# Shaping a minibinder against a Streptomyces nitroreductase

The starting design is an 86-residue minibinder that rests mainly through its second and fourth helices on a nitroreductase from Streptomyces sp. WM6386. All structures and binding outcomes here are computed, not measured.

Target sequence: MHLHLFLYRKSRGKIMGHFGRLDAMLLTTTGRKTGLARTLPVGYVYDNGRYIVCAAPGHFDVPGGPQASHPAWFHNVRATPQESVAIGPEQFPATVRILAGDERDRRWREFCEVFPFIAEFQKRASRPIPVLEITPDDLDPQEL

Starting design: PNYTKEEAKELAEDLFKVYKELMKELESEFEFSDEKIREKALLYIELYLDGGKTPEDFKNLSLEEKKEIAFFVYLYLAQNAGDKED

Predicted complex (target, then binder):
Amino acid sequence: MHLHLFLYRKSRGKIMGHFGRLDAMLLTTTGRKTGLARTLPVGYVYDNGRYIVCAAPGHFDVPGGPQASHPAWFHNVRATPQESVAIGPEQFPATVRILAGDERDRRWREFCEVFPFIAEFQKRASRPIPVLEITPDDLDPQEL
Amino acid sequence: PNYTKEEAKELAEDLFKVYKELMKELESEFEFSDEKIREKALLYIELYLDGGKTPEDFKNLSLEEKKEIAFFVYLYLAQNAGDKED
Repeated sequence: MHLHLFLYRKSRGKIMGHFGRLDAMLLTTTGRKTGLARTLPVGYVYDNGRYIVCAAPGHFDVPGGPQASHPAWFHNVRATPQESVAIGPEQFPATVRILAGDERDRRWREFCEVFPFIAEFQKRASRPIPVLEITPDDLDPQEL
Repeated sequence: PNYTKEEAKELAEDLFKVYKELMKELESEFEFSDEKIREKALLYIELYLDGGKTPEDFKNLSLEEKKEIAFFVYLYLAQNAGDKED
């Protein structure tokens, strides 16, 4: 508890919840191989109770090399969609959905407007960057 | 390209210093070696320039604008910190 409060208090004013025009959360996933909790910051776009994030690769393809894989945290989320989210002082359980088709493409464009570097990452990546929707588990059904 | 490798390295060192200043404002569990930070700072300078900006454009950014770019570097590093472990 104190470690989480310490982290959230420090990040609340500057980076983890908001910095300039950028929003970020702390996402806690379950390690696919280890079962251990893994906490990382991710940038997001908020829309109507939901949070859109993208899983940019940790490295880029080299000429003649193997295709770059998705980041480890994406594989963790795909294996265990139930996550914990912290944004500023708030912490809540959430469920991740991998977006596809026209819904994915629309959210990708919206994300690129806020996080323009991700479009440059996509030019260098050999695979489409995954676009994910994070929905709080306690979201009011009327807002659905 | 509209820049040399040496220009990109100079801007990357500037961004690296801004990153270190940003980290004084953050209380983060994610720490990285200077080597990793410089590597991703260079990547982000190259993305910035390849996206149509010039070295002069970067030099004219305010400290706060440079900190926003450094924050992207931090997010990228932190998001990928577990790739080898999981």

On binder helix 2, Tyr44, Leu47 and Tyr48 gather around target Phe117, while Asp50 forms a salt bridge with target Arg124. Helix 4 reaches target Phe19, Leu22 and Pro41 and hydrogen-bonds to the target backbone at Pro57 and Gly58.

Each mutant is built from and compared with the working design, initially this starting sequence. Substitutions carry forward only when a mutant ranks better.

## The loop after helix 1 and the middle of helix 4

What does E29L do in the binder's loop?

Result: Predicted affinity holds steady. Glu29 only grazes target Leu3, and leucine only grazes target Leu26 and Thr39, so there seems little to gain or lose.

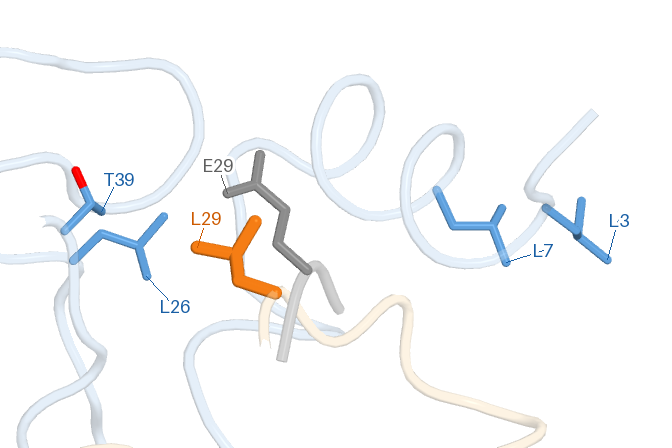
E29L, with the old side chain gray, the new one orange, and target Leu3, Leu7, Leu26 and Thr39 blue. Dashes in these pictures mark polar contacts in a single prediction; only those that persist from model to model count as bonds in the text.

What if E29L comes with L22I in helix 1 and L75F in helix 4?

Result: The mutant ranks worse. Binder position 22 makes no lasting contact, and 29 stays marginal. Phe75 meets target Ala24 and Pro41 as leucine does, but the binder shifts and its Tyr44 loses target Phe121. The larger ring may be responsible, though it is not tested alone.

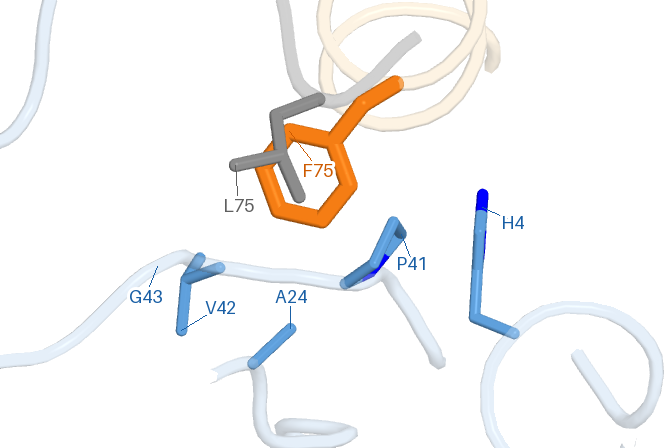
L75F with target Ala24, Pro41 and Val42.

How does removing a helix 4 ring with F71A affect the design?

Result: It ranks about the same. Alanine gives up the ring's contacts with target Phe19 and Leu22. Binder Ile69 now reaches target Phe19, which may compensate.

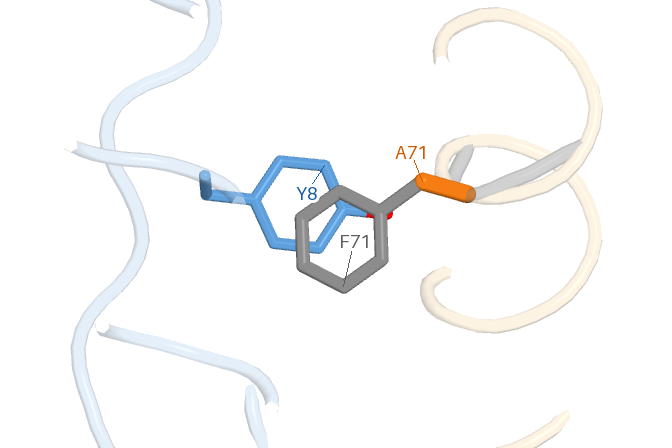
F71A with target Tyr8, the old binder overlaid on the new pose.

What about Y74L, a turn further along?

Result: Predicted affinity is essentially unchanged. Neither side chain engages the target steadily, which probably explains the tolerance.

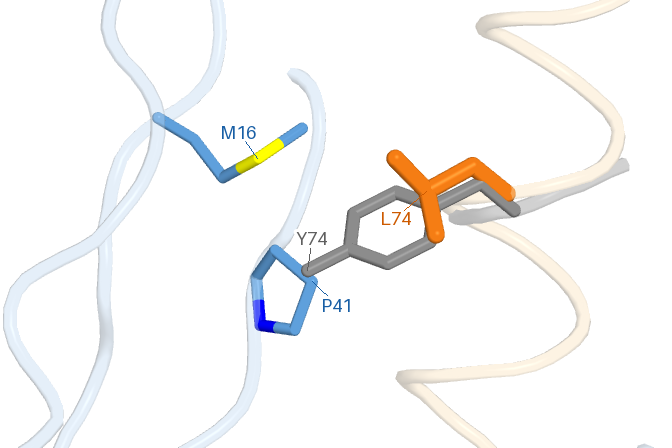
Y74L with target Met16 and Pro41.

What happens when F72W enlarges a ring on the same helix?

Result: The ranking stays level. Tryptophan keeps phenylalanine's contacts with target Phe115 and Phe117 but loses target Leu22. The extra aromatic surface brings no evident benefit.

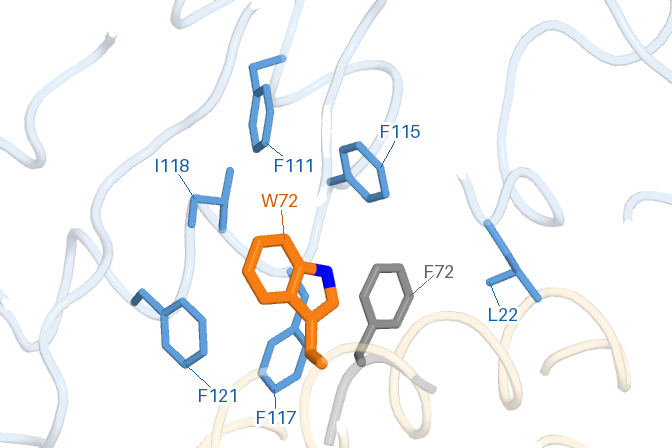
F72W with target Leu22, Phe115 and Phe117.

## Helix 2 and the edges of the interface

How does L47M fare on helix 2?

Result: Predicted affinity increases, and Met47 joins the working design. Both side chains lie against target Phe117, Glu120, Phe121 and Arg124. Methionine is flexible and generally suits aromatic neighbours, but the unchanged contacts do not explain the gain.

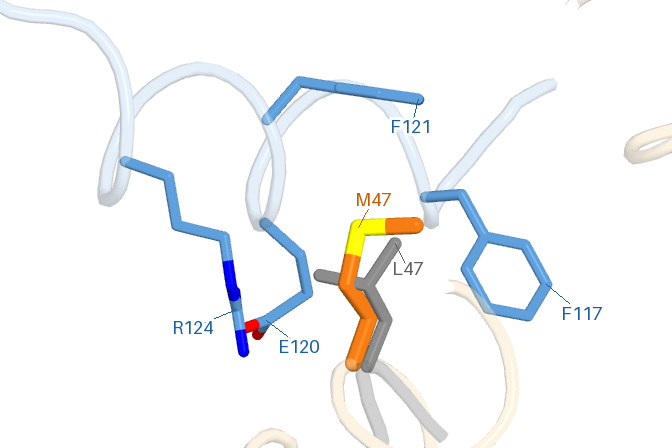
L47M with target Phe117, Glu120, Phe121 and Arg124.

What follows from combining L43G on helix 2 with K67S and Y74Q on helix 4?

Result: This mutant ranks far worse. Beforehand, Leu43 rests on target Phe60, Lys67 rests on target Phe19, and Tyr74 brushes target Pro41. Afterward, the binder cannot be placed reliably. Lost nonpolar surface and a helix loosened by glycine are plausible causes, but no single substitution can be blamed.

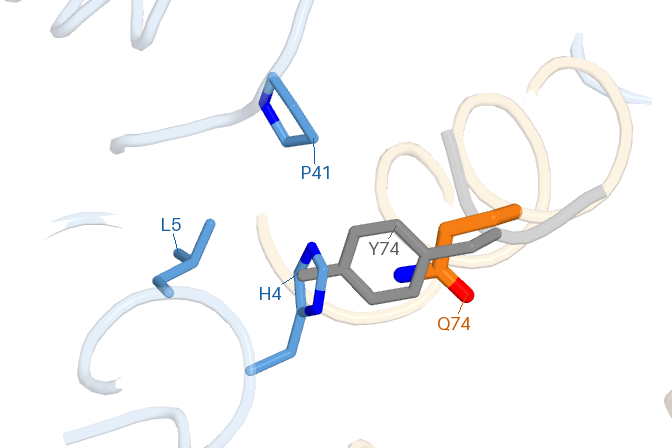
Y74Q with target His4, Leu5 and Pro41.

What do the loop substitutions E27K and E29D do alongside G82Y on helix 4?

Result: Predicted affinity stays much the same. Glu27's faint contact with target Leu7 gives way to faint ones with target His2 and Leu3, and position 29 loosens against target Met1. Tyr82 reaches target Arg38 and Leu40, where glycine has no steady partner. Possibly offsetting this, binder Phe30 loses target Pro41 and binder Gln79 loses target Leu40.

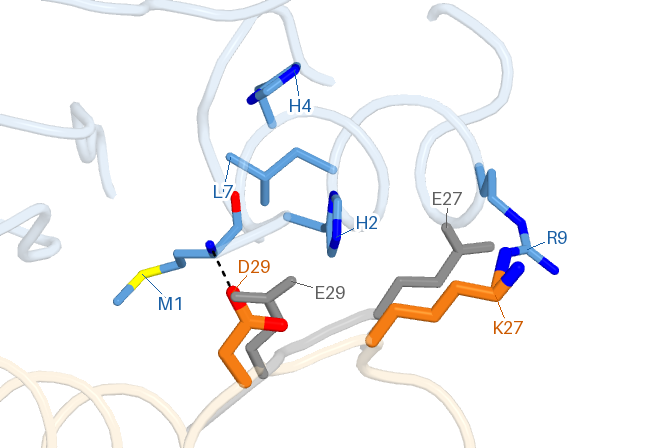
E27K and E29D with target Met1, His2 and Leu7.

And G82Y alone?

Result: It also ranks about the same. Tyrosine adds a contact with target Arg38, while target Leu40 exchanges binder Gln79 for binder Phe30. An added contact need not improve a design.

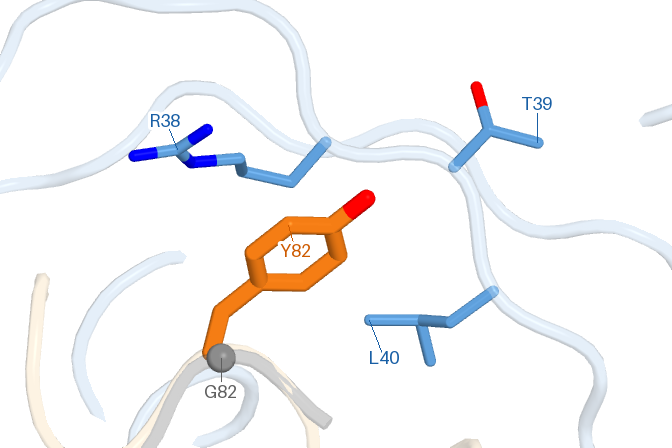
G82Y with target Arg38, Thr39 and Leu40.

## Around target Phe19 and Phe117

What is the effect of E68P in helix 4?

Result: Predicted affinity decreases. Glu68 lies against target Phe19, whereas proline meets target Leu22. Proline can strain a helix, but losing the long, charged side chain may also matter. A new hydrogen bond from binder Gln79 to the target's Pro41 backbone does not make up the difference.

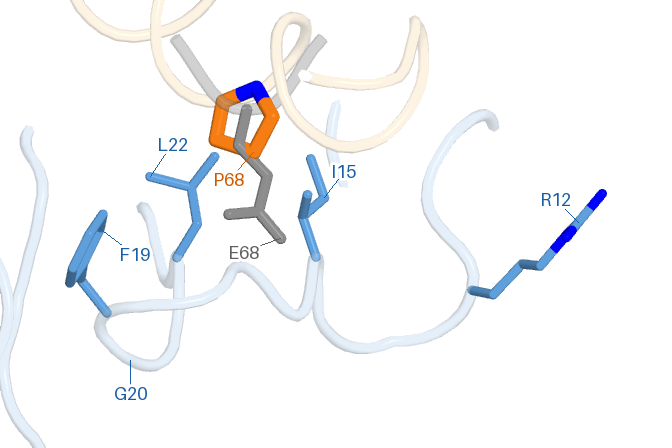
E68P with target Phe19, Gly20 and Leu22.

Back on helix 2, how does M47V compare?

Result: The mutant ranks level with the working design, so Met47 stays. Valine keeps the same target partners. Nearby binder residues lose contacts with target Phe117 and Phe121, while binder Lys40 and Glu68 gain hydrogen bonds to the target backbone at Gly58 and Arg21, respectively. These changes may balance.

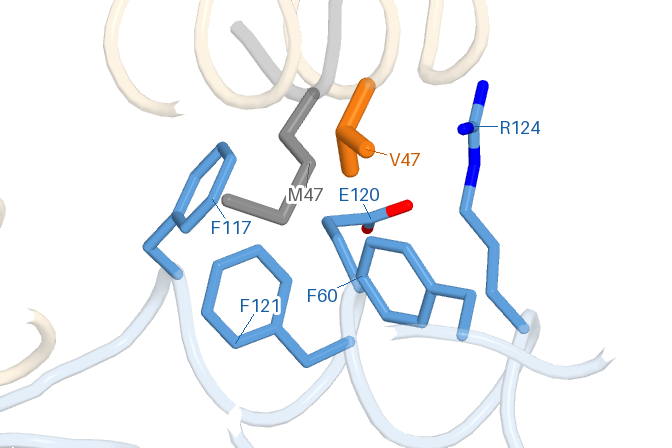
M47V with target Phe117, Glu120, Phe121 and Arg124.

What does E68V do on helix 4?

Result: It ranks worse. Like proline, valine trades target Phe19 for target Leu22. Both replacements are short, nonpolar and less suited to a helix than glutamate, so reach, polarity or helix stability could explain the shared outcome.

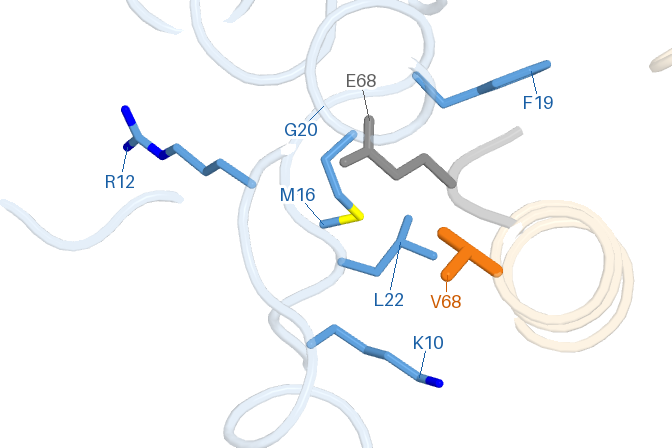
E68V with target Phe19, Gly20 and Leu22.

What if Y48Q puts an amide in place of a helix 2 ring?

Result: Predicted affinity hardly moves. Tyr48 sits against target Phe117, while glutamine only skims that ring and target Glu120. Other contacts with this aromatic patch also lapse, perhaps offset by new hydrogen bonds from binder Lys40 and Glu68 to the target backbone.

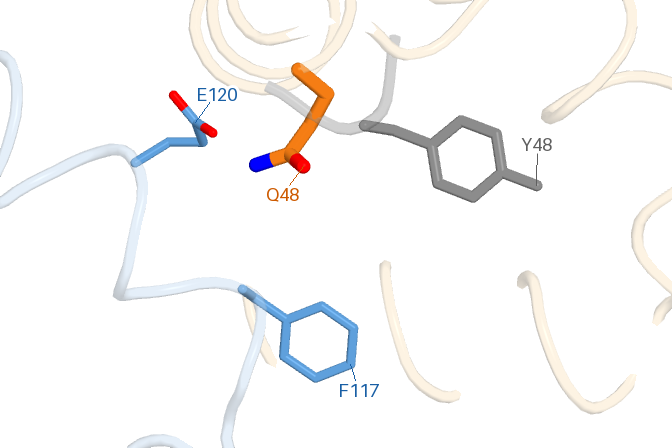
Y48Q with target Phe117 and Glu120.

## The aromatic patch, the target's Gly58 loop and the binder's tail

How do Y44F and Y48F on helix 2 fare with N80H on helix 4?

Result: The mutant ranks better, and all three substitutions enter the working design. Phe44 retains target Phe117 and Phe121, while Phe48 retains target Phe117 and adds target Phe19. Where Asn80 only brushes a target loop, His80 hydrogen-bonds to the backbone of target Ala56 and Gly58 and nestles against target Pro57, Gly58 and Pro71.

The binder also shifts, and its Leu22 and Lys67 leave target Phe19. Shedding hydroxyls may suit the nonpolar patch, and histidine may reach the loop better, but their contributions cannot be separated.

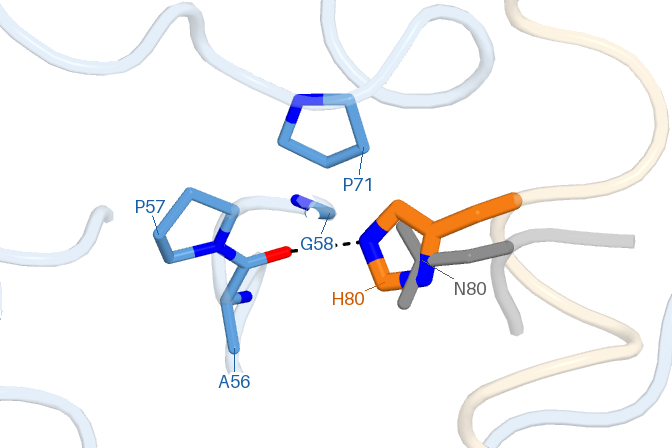
N80H with target Ala56, Pro57, Gly58 and Pro71.

What happens with F72K on helix 4?

Result: Predicted affinity decreases. Phe72 touches target Leu22, Phe115 and Phe117, and lysine keeps only the last. The binder moves, and its Phe44 and Met47 lose target Phe117. A positive charge is probably costly in these nonpolar surroundings.

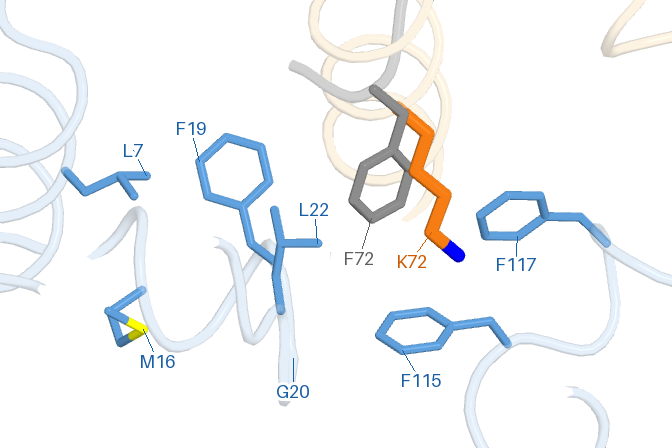
F72K with target Leu22, Phe115 and Phe117.

How does D86E play out at the binder's tail?

Result: The ranking is about the same. Asp86's salt bridge with target Arg38 gives way to a backbone hydrogen bond with target Lys33 and contact with target Ala72. That salt bridge appears replaceable.

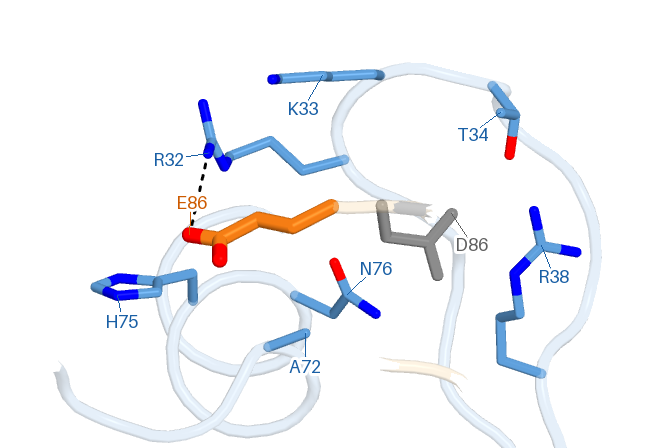
D86E with target Lys33, Arg38 and Ala72.

What happens with F72Q on helix 4?

Result: Predicted affinity increases, and Gln72 enters the working design. Glutamine keeps target Leu22 and Phe117 but loses target Phe115. As the binder shifts, its Leu22 and Lys67 regain target Phe19 and its Glu68 hydrogen-bonds to the target's Arg21 backbone, although some other contacts lapse. A neutral amide may permit this arrangement without the cost of lysine's charge.

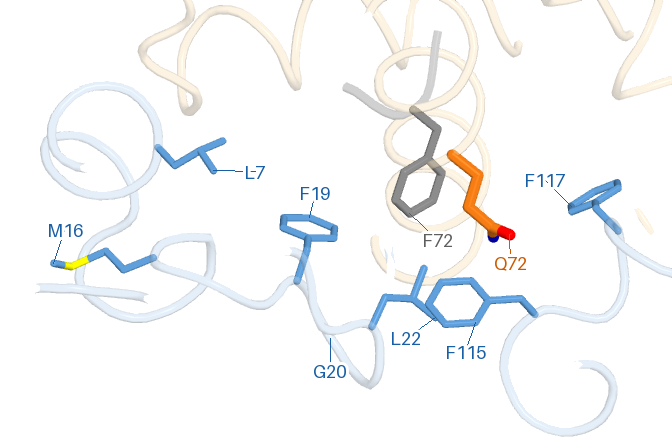
F72Q with target Phe19, Leu22, Phe115 and Phe117.

## The whole interface

The best design carries Y44F, L47M, Y48F, F72Q and N80H. It ranks far better than the start, and its interface is predicted with confidence.

Final design: PNYTKEEAKELAEDLFKVYKELMKELESEFEFSDEKIREKALLFIEMFLDGGKTPEDFKNLSLEEKKEIAFQVYLYLAQHAGDKED

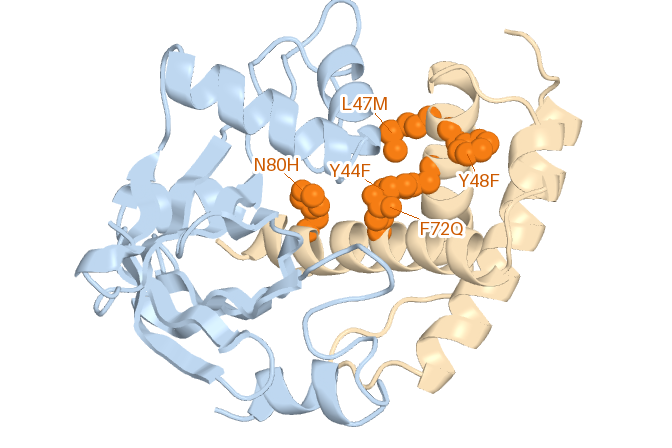
The final complex, with the target pale blue, the binder pale orange and the substituted side chains as orange spheres.

On binder helix 2, the predictions favor a nonpolar face. Leu43 meets target Phe60, and Phe44, Met47 and Phe48 cover the patch formed by target Phe117 and Phe121. At its edge, binder Asp50 pairs with target Arg124.

On helix 4, they favor mixed chemistry: Lys67 against target Phe19, Glu68 forming a salt bridge and hydrogen bond with target Arg21, neutral Gln72 beside target Leu22 and Phe117, and Leu75 against target Ala24 and Pro41. Binder Tyr76 and His80 supply rings that hydrogen-bond to the target backbone around Gly58.

In the binder, the predictions disfavor proline or valine at 68, lysine at 72, the combination of L22I, E29L and L75F, and especially that of L43G, K67S and Y74Q.